# Reading a nanobody interface through its substitutions

The target is a HIT domain-containing protein from Alphaproteobacteria.

Target sequence: MRAELDQRLAADSIHVAWLEPDIEVRLMDDQRFVWVLLIPLGADYVEPHDLPDITFRKLFDHARSLSAKLKQQTAADKINMAVLGNHVSQLHLHLIMRHAKDVAWPEPVWGKGQPIKMGDEDIIAARKLVQTALN

Starting nanobody, numbered sequentially and not by an antibody scheme: QVQLVESGGGLVQAGGSLRLSCAASGSISSIILMGWYRQAPGKQRELVATIATDGDTNYADSVKGRFTISRDNAKNTVYLQMNSLKPEDTAVYYCRHLALDRYEFVAYWGQGTQVTVSS

Computed backbone of the complex, before any changes:
Amino acid sequence: MRAELDQRLAADSIHVAWLEPDIEVRLMDDQRFVWVLLIPLGADYVEPHDLPDITFRKLFDHARSLSAKLKQQTAADKINMAVLGNHVSQLHLHLIMRHAKDVAWPEPVWGKGQPIKMGDEDIIAARKLVQTALN
Amino acid sequence: QVQLVESGGGLVQAGGSLRLSCAASGSISSIILMGWYRQAPGKQRELVATIATDGDTNYADSVKGRFTISRDNAKNTVYLQMNSLKPEDTAVYYCRHLALDRYEFVAYWGQGTQVTVSS
Repeated sequence: MRAELDQRLAADSIHVAWLEPDIEVRLMDDQRFVWVLLIPLGADYVEPHDLPDITFRKLFDHARSLSAKLKQQTAADKINMAVLGNHVSQLHLHLIMRHAKDVAWPEPVWGKGQPIKMGDEDIIAARKLVQTALN
Repeated sequence: QVQLVESGGGLVQAGGSLRLSCAASGSISSIILMGWYRQAPGKQRELVATIATDGDTNYADSVKGRFTISRDNAKNTVYLQMNSLKPEDTAVYYCRHLALDRYEFVAYWGQGTQVTVSS
């Protein structure tokens, strides 16, 4: 029994996969970045300290593994990993592949321009890239 | 960087067939989606067909059963076989590929090729 995904996260991203325990992987709909969310949905969590010990450990184990695979696939210069939540309070962990030439470098991606949305076929193809990194 | 060159357009009678080709060069290993779009005069550009690197295809409803997208990996070429052509298929056809260009998703476009279907 999974908690309901916040509609704003649902609107800005697409589903990629479910990981144990009840952690959704989503891809942000923004062609400027390879930008992934990990969202624990076993309950209505807000802060990382709200997570059960097992969920907390698995969340960060998944984040570590996925970040390594995505960095290799993208040849990124850096990974940004963050939890914010000032706009959407539902707990969601950002994993963002960063490159010295990306449009926001060296600054965080938040507040930098507007997302450039991918069409339905493009974002489905991008989703497959992230799914490959999970295997 | 990816460069796309289309060929195979032309004038054909209704009911006829054409085969469009799109040759890709440059950073072709970065391409994750290949496809065709078209734009008739005064209309918005619309998706015709796509093929992903895993072979999955997608078609606009208006062309299903008549058009077939395929690829030749040895030649880095994507084809659109257009059968049972109708005057409504008249448009400029664009090859378009999506690539992961190191850190961002980038769409690359060909120059377009005219297809005219006479009744």

Every structure and binding effect described here comes from computational prediction, and none has been measured.

## Step 1: Positions 56 and 103

The binder receives tyrosine in place of Asp56 and phenylalanine in place of Tyr103, and the result is a predicted loss against the starting design, which remains the baseline.

In CDR2, Asp56 forms a salt bridge with target Lys128, which the neutral tyrosine only grazes. In CDR3, Phe103 still rests against target His99, Lys101 and Asp102, but lacks the hydroxyl and loses the hydrogen bond to the Lys101 backbone. Either missing polar contact could be responsible.

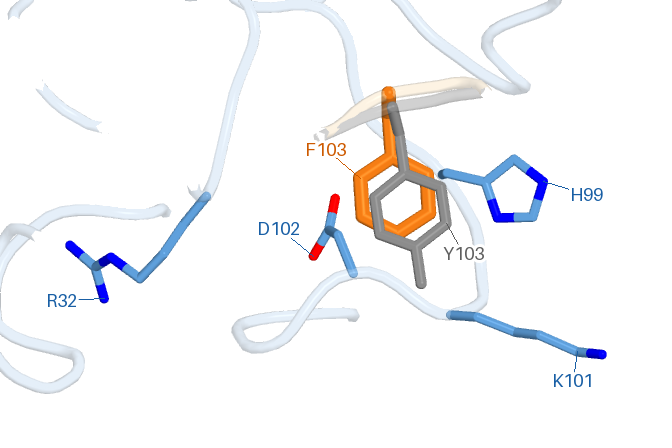
Phenylalanine in place of Tyr103, with the old side chain gray, the new one orange, and target Arg32, His99, Lys101 and Asp102 blue. Dashes in these pictures mark polar contacts in a single prediction; only those that persist from model to model count as bonds in the text.

## Step 2: Positions 33 and 96

Aspartate in place of Leu33, together with lysine in place of Arg96, brings a large predicted loss. Neither is kept.

In the baseline, Leu33 lies against target Glu121 and Ala125, while Arg96 pairs with target Asp122. The variant cannot be placed reliably, so its contacts are unknown. A carboxylate beside two acidic target residues is plausibly repelled, although lysine may also be a poor stand-in for arginine's broad guanidinium group.

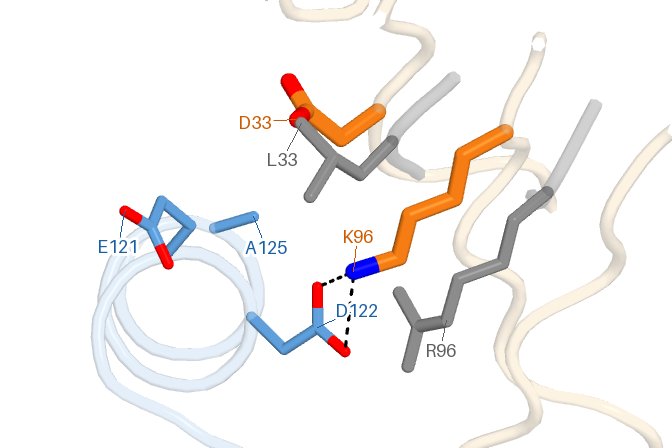
Aspartate in place of Leu33 and lysine in place of Arg96, with target Glu121, Asp122 and Ala125.

## Step 3: Positions 98 and 100

With serine in place of Leu98 and phenylalanine in place of Leu100, the predicted loss is large and the baseline stands.

Both CDR3 leucines supply packing: Leu98 against target Asp122, and Leu100 against target Thr74 and Leu129. No dependable binding arrangement emerges for the variant. Serine may leave a gap, or the aromatic ring may crowd its neighbours, and this step cannot separate the two.

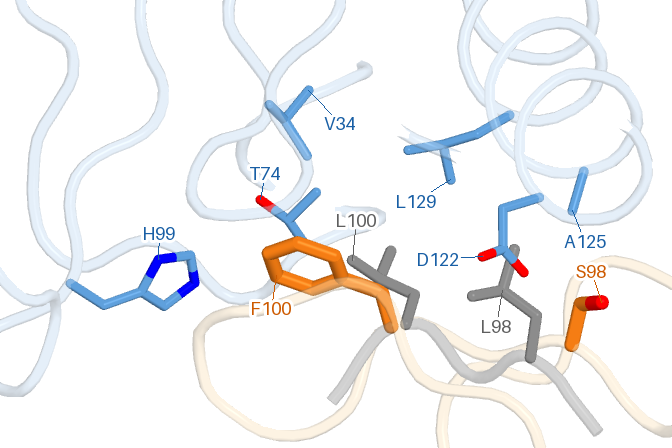
Serine in place of Leu98 and phenylalanine in place of Leu100, with target residues including Thr74, Asp122 and Leu129.

## Step 4: Position 33

Isoleucine in place of Leu33 is enough by itself to cause a large predicted loss, so leucine stays.

Leucine fits against Glu121 and Ala125 on a target helix, whereas the variant's position on the target is uncertain. The two side chains are equal in size and similarly hydrophobic, but isoleucine branches closer to the backbone. The inference is that shape matters here, either for meeting the helix or for supporting the binder's own loops.

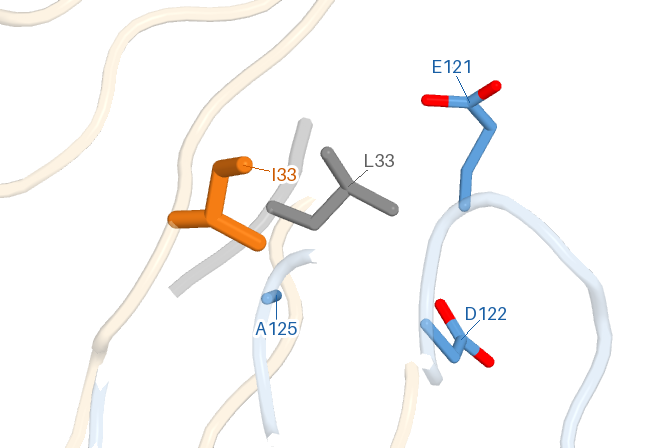
Isoleucine in place of Leu33, with target Glu121, Asp122 and Ala125.

## Step 5: Position 52

Phenylalanine in place of Ala52 yields a predicted gain and becomes part of the baseline.

Alanine's methyl group scarcely reaches target Lys128. The ring extends from CDR2 to cover target Ile124, Ala125 and Lys128, and binder Thr50 picks up a hydrogen bond to target Glu121. The benefit probably comes from burying more of the helix's nonpolar surface, which can include the hydrocarbon stem of a lysine.

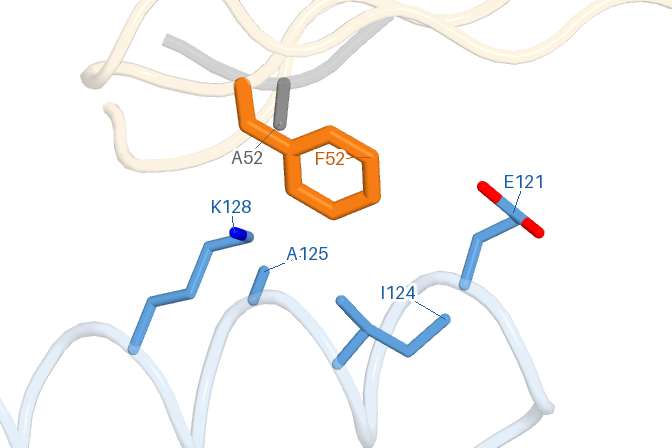
Phenylalanine in place of Ala52, with target Glu121, Ile124, Ala125 and Lys128.

## Step 6: Positions 32 and 58

This step puts leucine in place of Ile32 and arginine in place of Asn58. A predicted gain follows, and both are carried forward.

Asn58 hydrogen-bonds to target Glu121. The longer, positive arginine forms a salt bridge with it and also reaches target Ile124. Meanwhile, binder position 32 trades packing against target Ala125 for glancing contact with Ala125 and Leu129. Arginine is the likelier contributor, but its effect is not isolated.

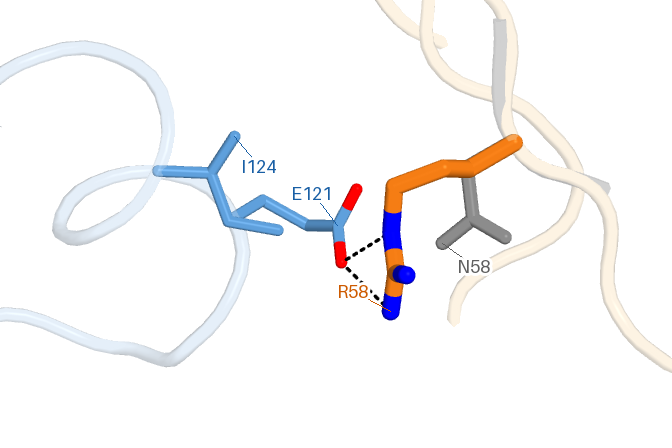
Arginine in place of Asn58, with target Glu121 and Ile124.

## Step 7: Positions 32 and 98

Combining tyrosine in place of Leu32 with asparagine in place of Leu98 produces a large predicted loss, and both are dropped.

In the baseline, Leu32 only brushes target Ala125 and Leu129, while Leu98 sits against target Asp122. The variant has no trustworthy placement. As in step 3, a polar residue at binder position 98 accompanies the loss, suggesting that leucine is useful there, though the bulky tyrosine could also be the cause.

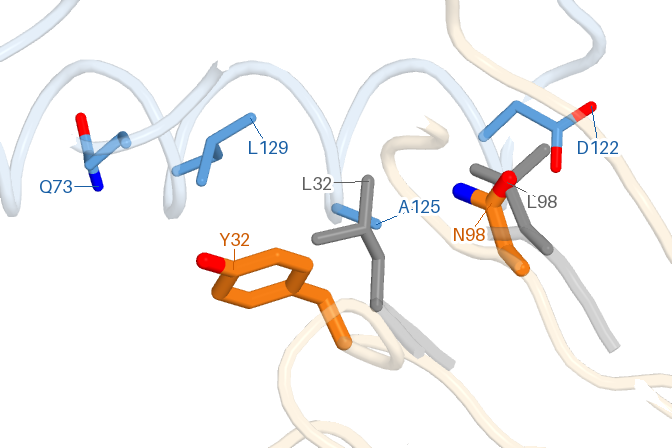
Tyrosine in place of Leu32 and asparagine in place of Leu98, with target Gln73, Asp122, Ala125 and Leu129.

## Step 8: Position 105

Leucine in place of Phe105 leads to a predicted loss, leaving the baseline unchanged.

Phe105 nestles among target Gln31, Val34, Met118, Ala126 and Leu129, and its backbone hydrogen-bonds to that of Gln31. Leucine keeps the bond and the Gln31 packing but loses the four nonpolar partners. Hydrophobicity alone appears insufficient: this pocket seems to need the reach and breadth of the ring.

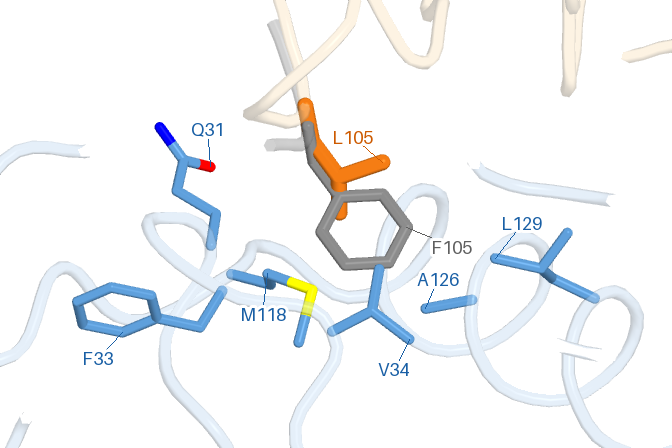
Leucine in place of Phe105, with target Gln31, Phe33, Val34, Met118, Ala126 and Leu129.

## Step 9: Positions 32 and 105

Isoleucine in place of Leu32 comes with proline in place of Phe105. The predicted loss is large, and neither is retained.

Ile32 restores the starting contact with target Ala125. Proline touches target Gln31 but gives up both the nonpolar pocket and the backbone hydrogen bond. Having no amide hydrogen and a constrained backbone, proline could well cost more than leucine does in step 8, although position 32 may contribute.

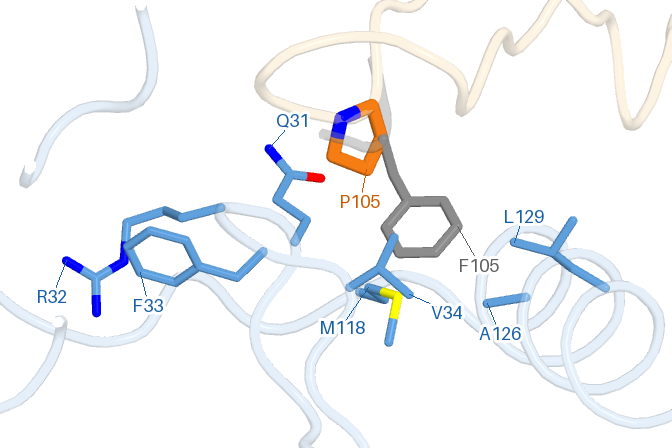
Proline in place of Phe105, with target residues including Gln31, Val34, Met118, Ala126 and Leu129.

## Step 10: Positions 58 and 96

Threonine in place of Arg58 and glutamine in place of Arg96 together give a large predicted loss. The baseline keeps both arginines.

Their salt bridges go to target Glu121 and Asp122, respectively, and the modelling finds no convincing complex without them. Neutral polar side chains can hydrogen-bond but cannot balance these adjacent negative charges, which probably explains the outcome. How much each arginine matters is unresolved.

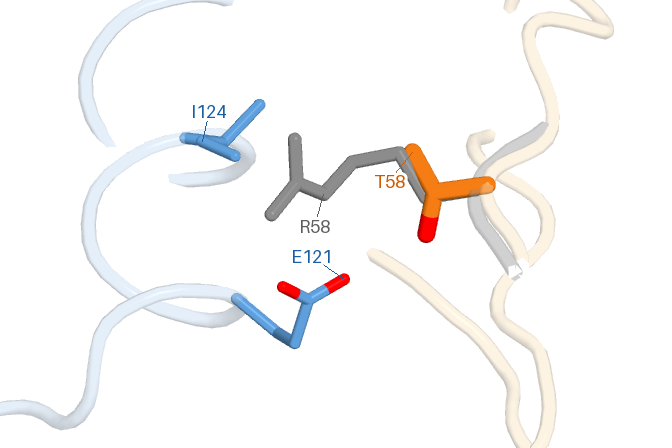
Threonine in place of Arg58, with the variant superimposed on the baseline's pose beside target Glu121 and Ile124.

## Step 11: Position 104

With glycine in place of Glu104, the design shows a predicted gain and becomes the baseline.

Glutamate leans on target Arg32, whereas glycine hardly meets Gln31 or Arg32. Nearby, binder Arg102 gains contact with target Lys101, and binder Tyr103 loses its packing against target His99 and Asp102. These contacts do not readily explain the gain. Glycine's backbone freedom may let CDR3 settle more comfortably.

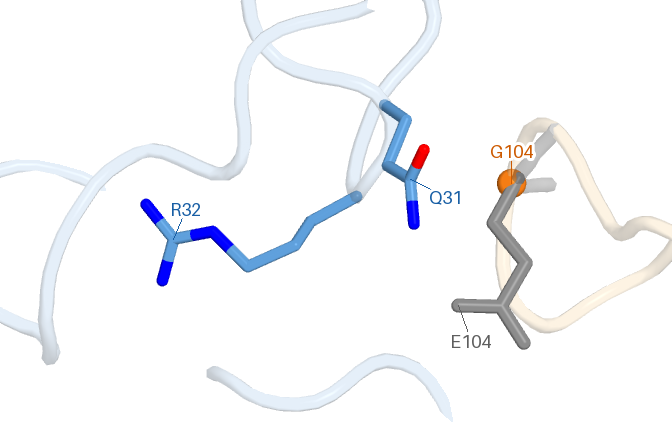
Glycine in place of Glu104, with target Gln31 and Arg32.

## Step 12: Position 30

Tyrosine in place of Ser30 leaves predicted binding essentially unchanged and is not adopted.

The CDR1 serine just skims target Gln73, while tyrosine lies against both Gln73 and Leu129. Added contact therefore does not guarantee a gain. Perhaps the cost of holding a large side chain still cancels what it buries here.

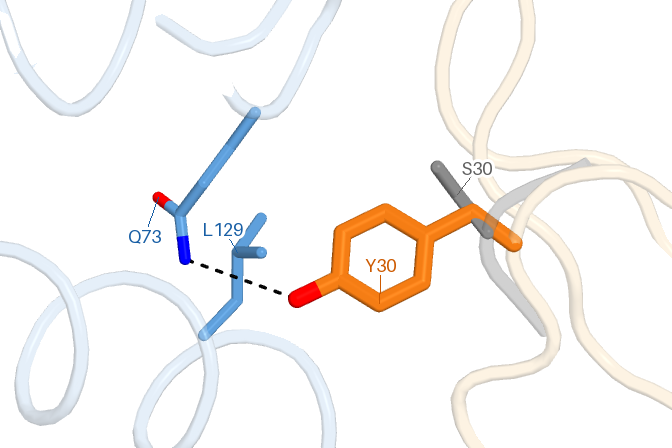
Tyrosine in place of Ser30, with target Gln73 and Leu129.

## Step 13: Positions 99 and 102

The binder takes isoleucine in place of Ala99 and serine in place of Arg102, for a predicted gain. Both join the baseline.

Arg102 contacts target His99 and Lys101, bringing its positive charge close to the lysine's. Serine keeps both contacts and plausibly relieves that repulsion. Neither residue at binder position 99 touches the target consistently, but an effect of isoleucine on loop shape cannot be excluded.

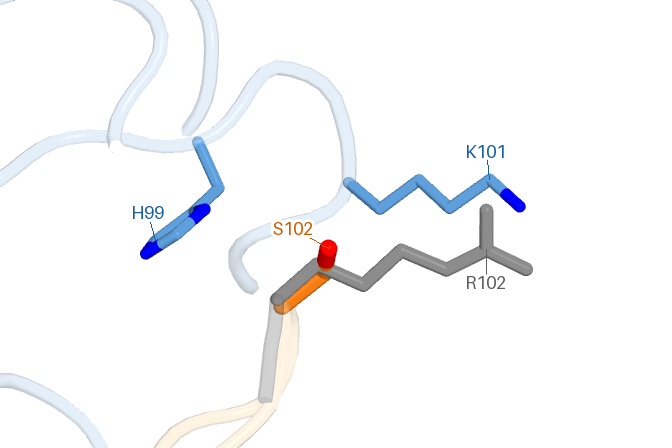
Serine in place of Arg102, with target His99 and Lys101.

## Step 14: Positions 58 and 96

Pairing phenylalanine in place of Arg58 with histidine in place of Arg96 results in a predicted loss, so the baseline holds.

Phenylalanine makes only marginal contact with target Glu121, which also loses its hydrogen bond from binder Thr50. Histidine hydrogen-bonds to target Asp122, and binder Leu33 gains packing there. These contacts may soften the loss relative to step 10, but they apparently cannot replace two salt bridges.

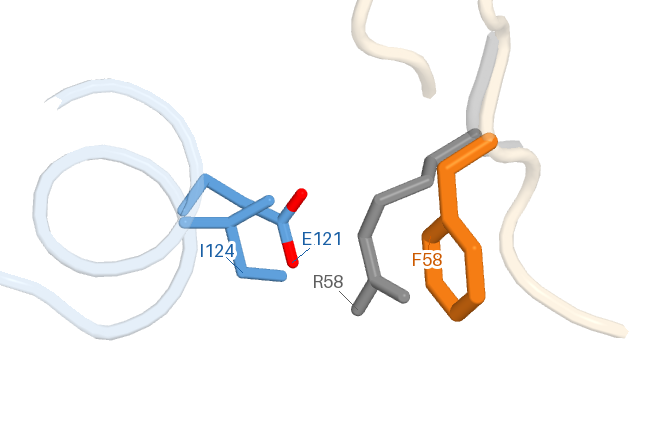
Phenylalanine in place of Arg58, with target Glu121 and Ile124.

## Step 15: Positions 96 and 102

For glutamine in place of Arg96 with isoleucine in place of Ser102, the outcome is a large predicted loss. Both are discarded.

Glutamine removes the charge that pairs with target Asp122, and isoleucine adds bulk where serine meets target His99 and Lys101. The new complex is too uncertain to read. Every variant replacing Arg96 has fared worse, which points to that arginine, though each also carries a second substitution.

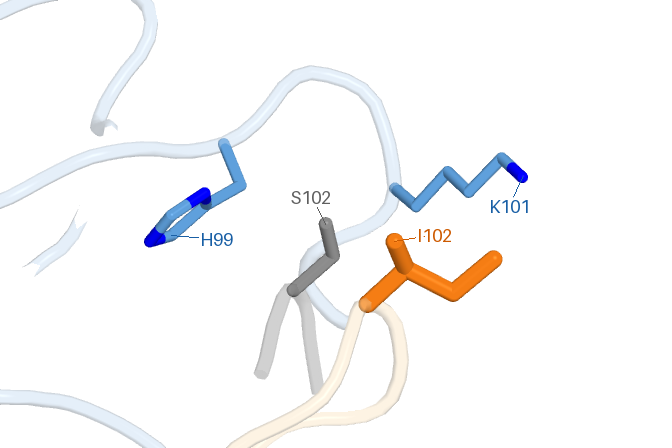
Isoleucine in place of Ser102, with the variant superimposed on the baseline's pose beside target His99 and Lys101.

## Step 16: Positions 100 and 105

Phenylalanine in place of Leu100 and leucine in place of Phe105 move the ring along CDR3. The swap is a predicted loss and is set aside.

Phe100 keeps target Thr74 and Leu129 and adds Val34, but Leu105 loses the pocket and the backbone bond, only grazing target Gln31. Elsewhere, binder Leu32 settles against target Ala125 and Leu129, and target His99 gains a backbone hydrogen bond with binder Asp101 while losing contact with binder Ser102. The additions seem unable to compensate for a ring at 105, consistent with step 8.

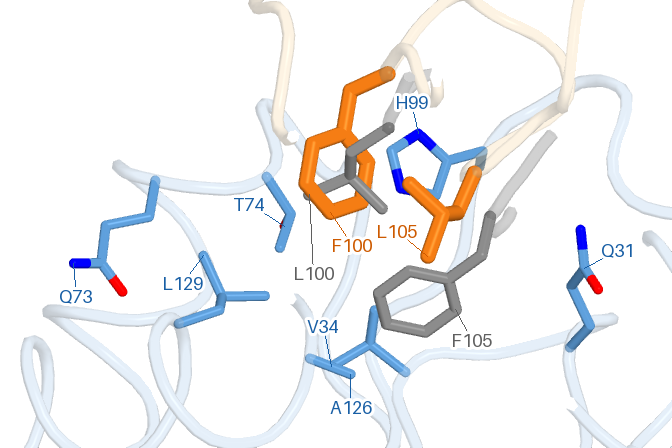
Phenylalanine in place of Leu100 and leucine in place of Phe105, with target residues including Gln31, Val34, Thr74 and Leu129.

## Step 17: Position 103

Glutamine in place of Tyr103 makes no appreciable difference to predicted binding, and tyrosine stays.

In this baseline, the ring packs against target Lys101 alone. Glutamine instead hydrogen-bonds to that residue's backbone, while binder Ser102 loses its contact with the same lysine. The exchange appears roughly even, suggesting that an aromatic ring is dispensable here.

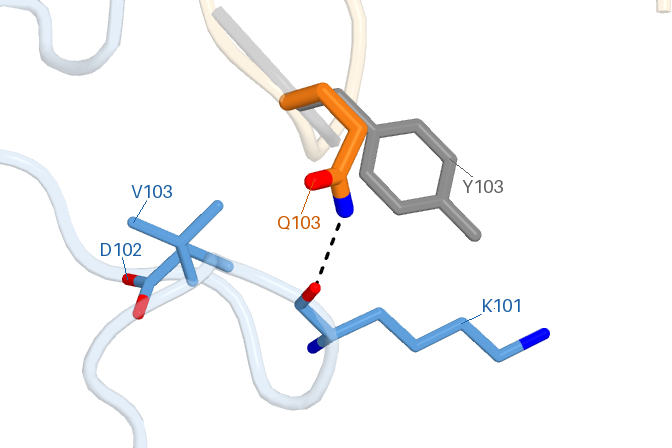
Glutamine in place of Tyr103, with target Lys101, Asp102 and Val103.

## Step 18: Position 52

Putting leucine in place of Phe52 incurs a predicted loss, so phenylalanine is retained.

Leucine still meets target Ala125 and Lys128 but falls short of Ile124. Binder Leu33 and Asp54 also lose packing against target Ala125 and Lys128, respectively, although binder Thr50 gains some against target Glu121. With both alanine and leucine trailing phenylalanine, the position seems to favor a side chain large enough to span this helix face.

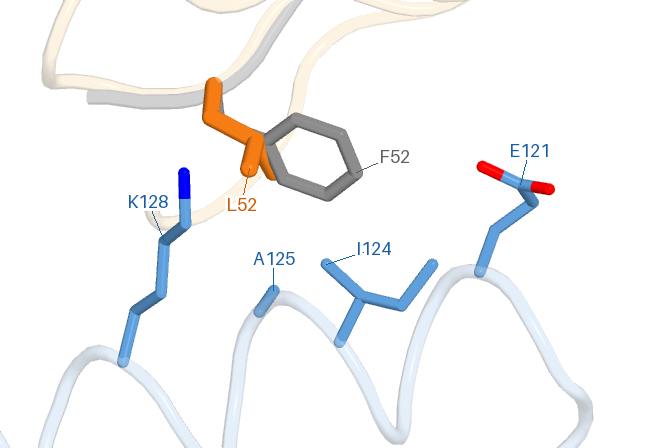
Leucine in place of Phe52, with target Glu121, Ile124, Ala125 and Lys128.

## The resulting design

The best design overall is the baseline set in step 13, a large predicted gain over the start, with a confidently modelled interface. It carries six new residues: Leu32, Phe52, Arg58, Ile99, Ser102 and Gly104.

Final sequence: QVQLVESGGGLVQAGGSLRLSCAASGSISSILLMGWYRQAPGKQRELVATIFTDGDTRYADSVKGRFTISRDNAKNTVYLQMNSLKPEDTAVYYCRHLILDSYGFVAYWGQGTQVTVSS

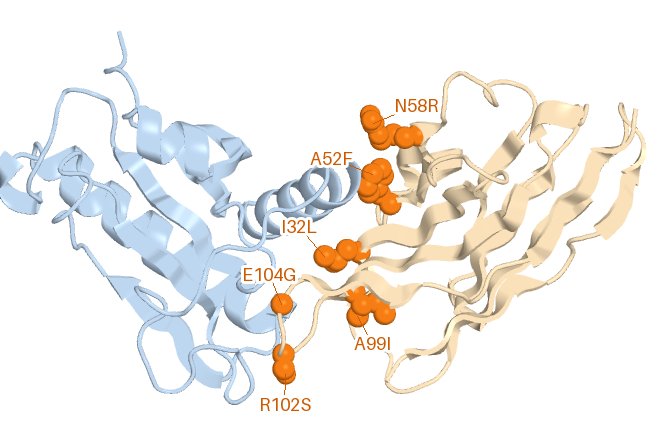
The whole final complex, with the target pale blue, the binder pale orange and the side chains that differ from the start as orange spheres.

## What this target wants from a binder

Along the target helix from Glu121 to Leu129, the predictions favor complementary charges around well-fitted nonpolar side chains. Binder Arg58 and Arg96 pair with target Glu121 and Asp122, while binder Asp54 and Asp56 pair with target Lys128. The binder's packing comes from a large aromatic at 52 and leucines at 33, 98 and 100. Single substitutions support Leu33 and Phe52, whereas the case for the others rests on contacts or paired substitutions.

In CDR3, the predictions favor phenylalanine at 105, filling the pocket of target Val34, Met118, Ala126 and Leu129 while its backbone bonds to target Gln31. They also favor glycine at binder position 104 and, less certainly, a small neutral residue at 102, which arrives together with Ile99. Glutamine at 103 and tyrosine at 30 are tolerated without predicted benefit.

The binder substitutions to avoid are isoleucine at 33 and smaller side chains at 52 or 105. Paired substitutions also caution against an acid at 33, proline at 105, polar residues at 98, replacing either salt-bridging arginine, and placing positive charge beside target Lys101.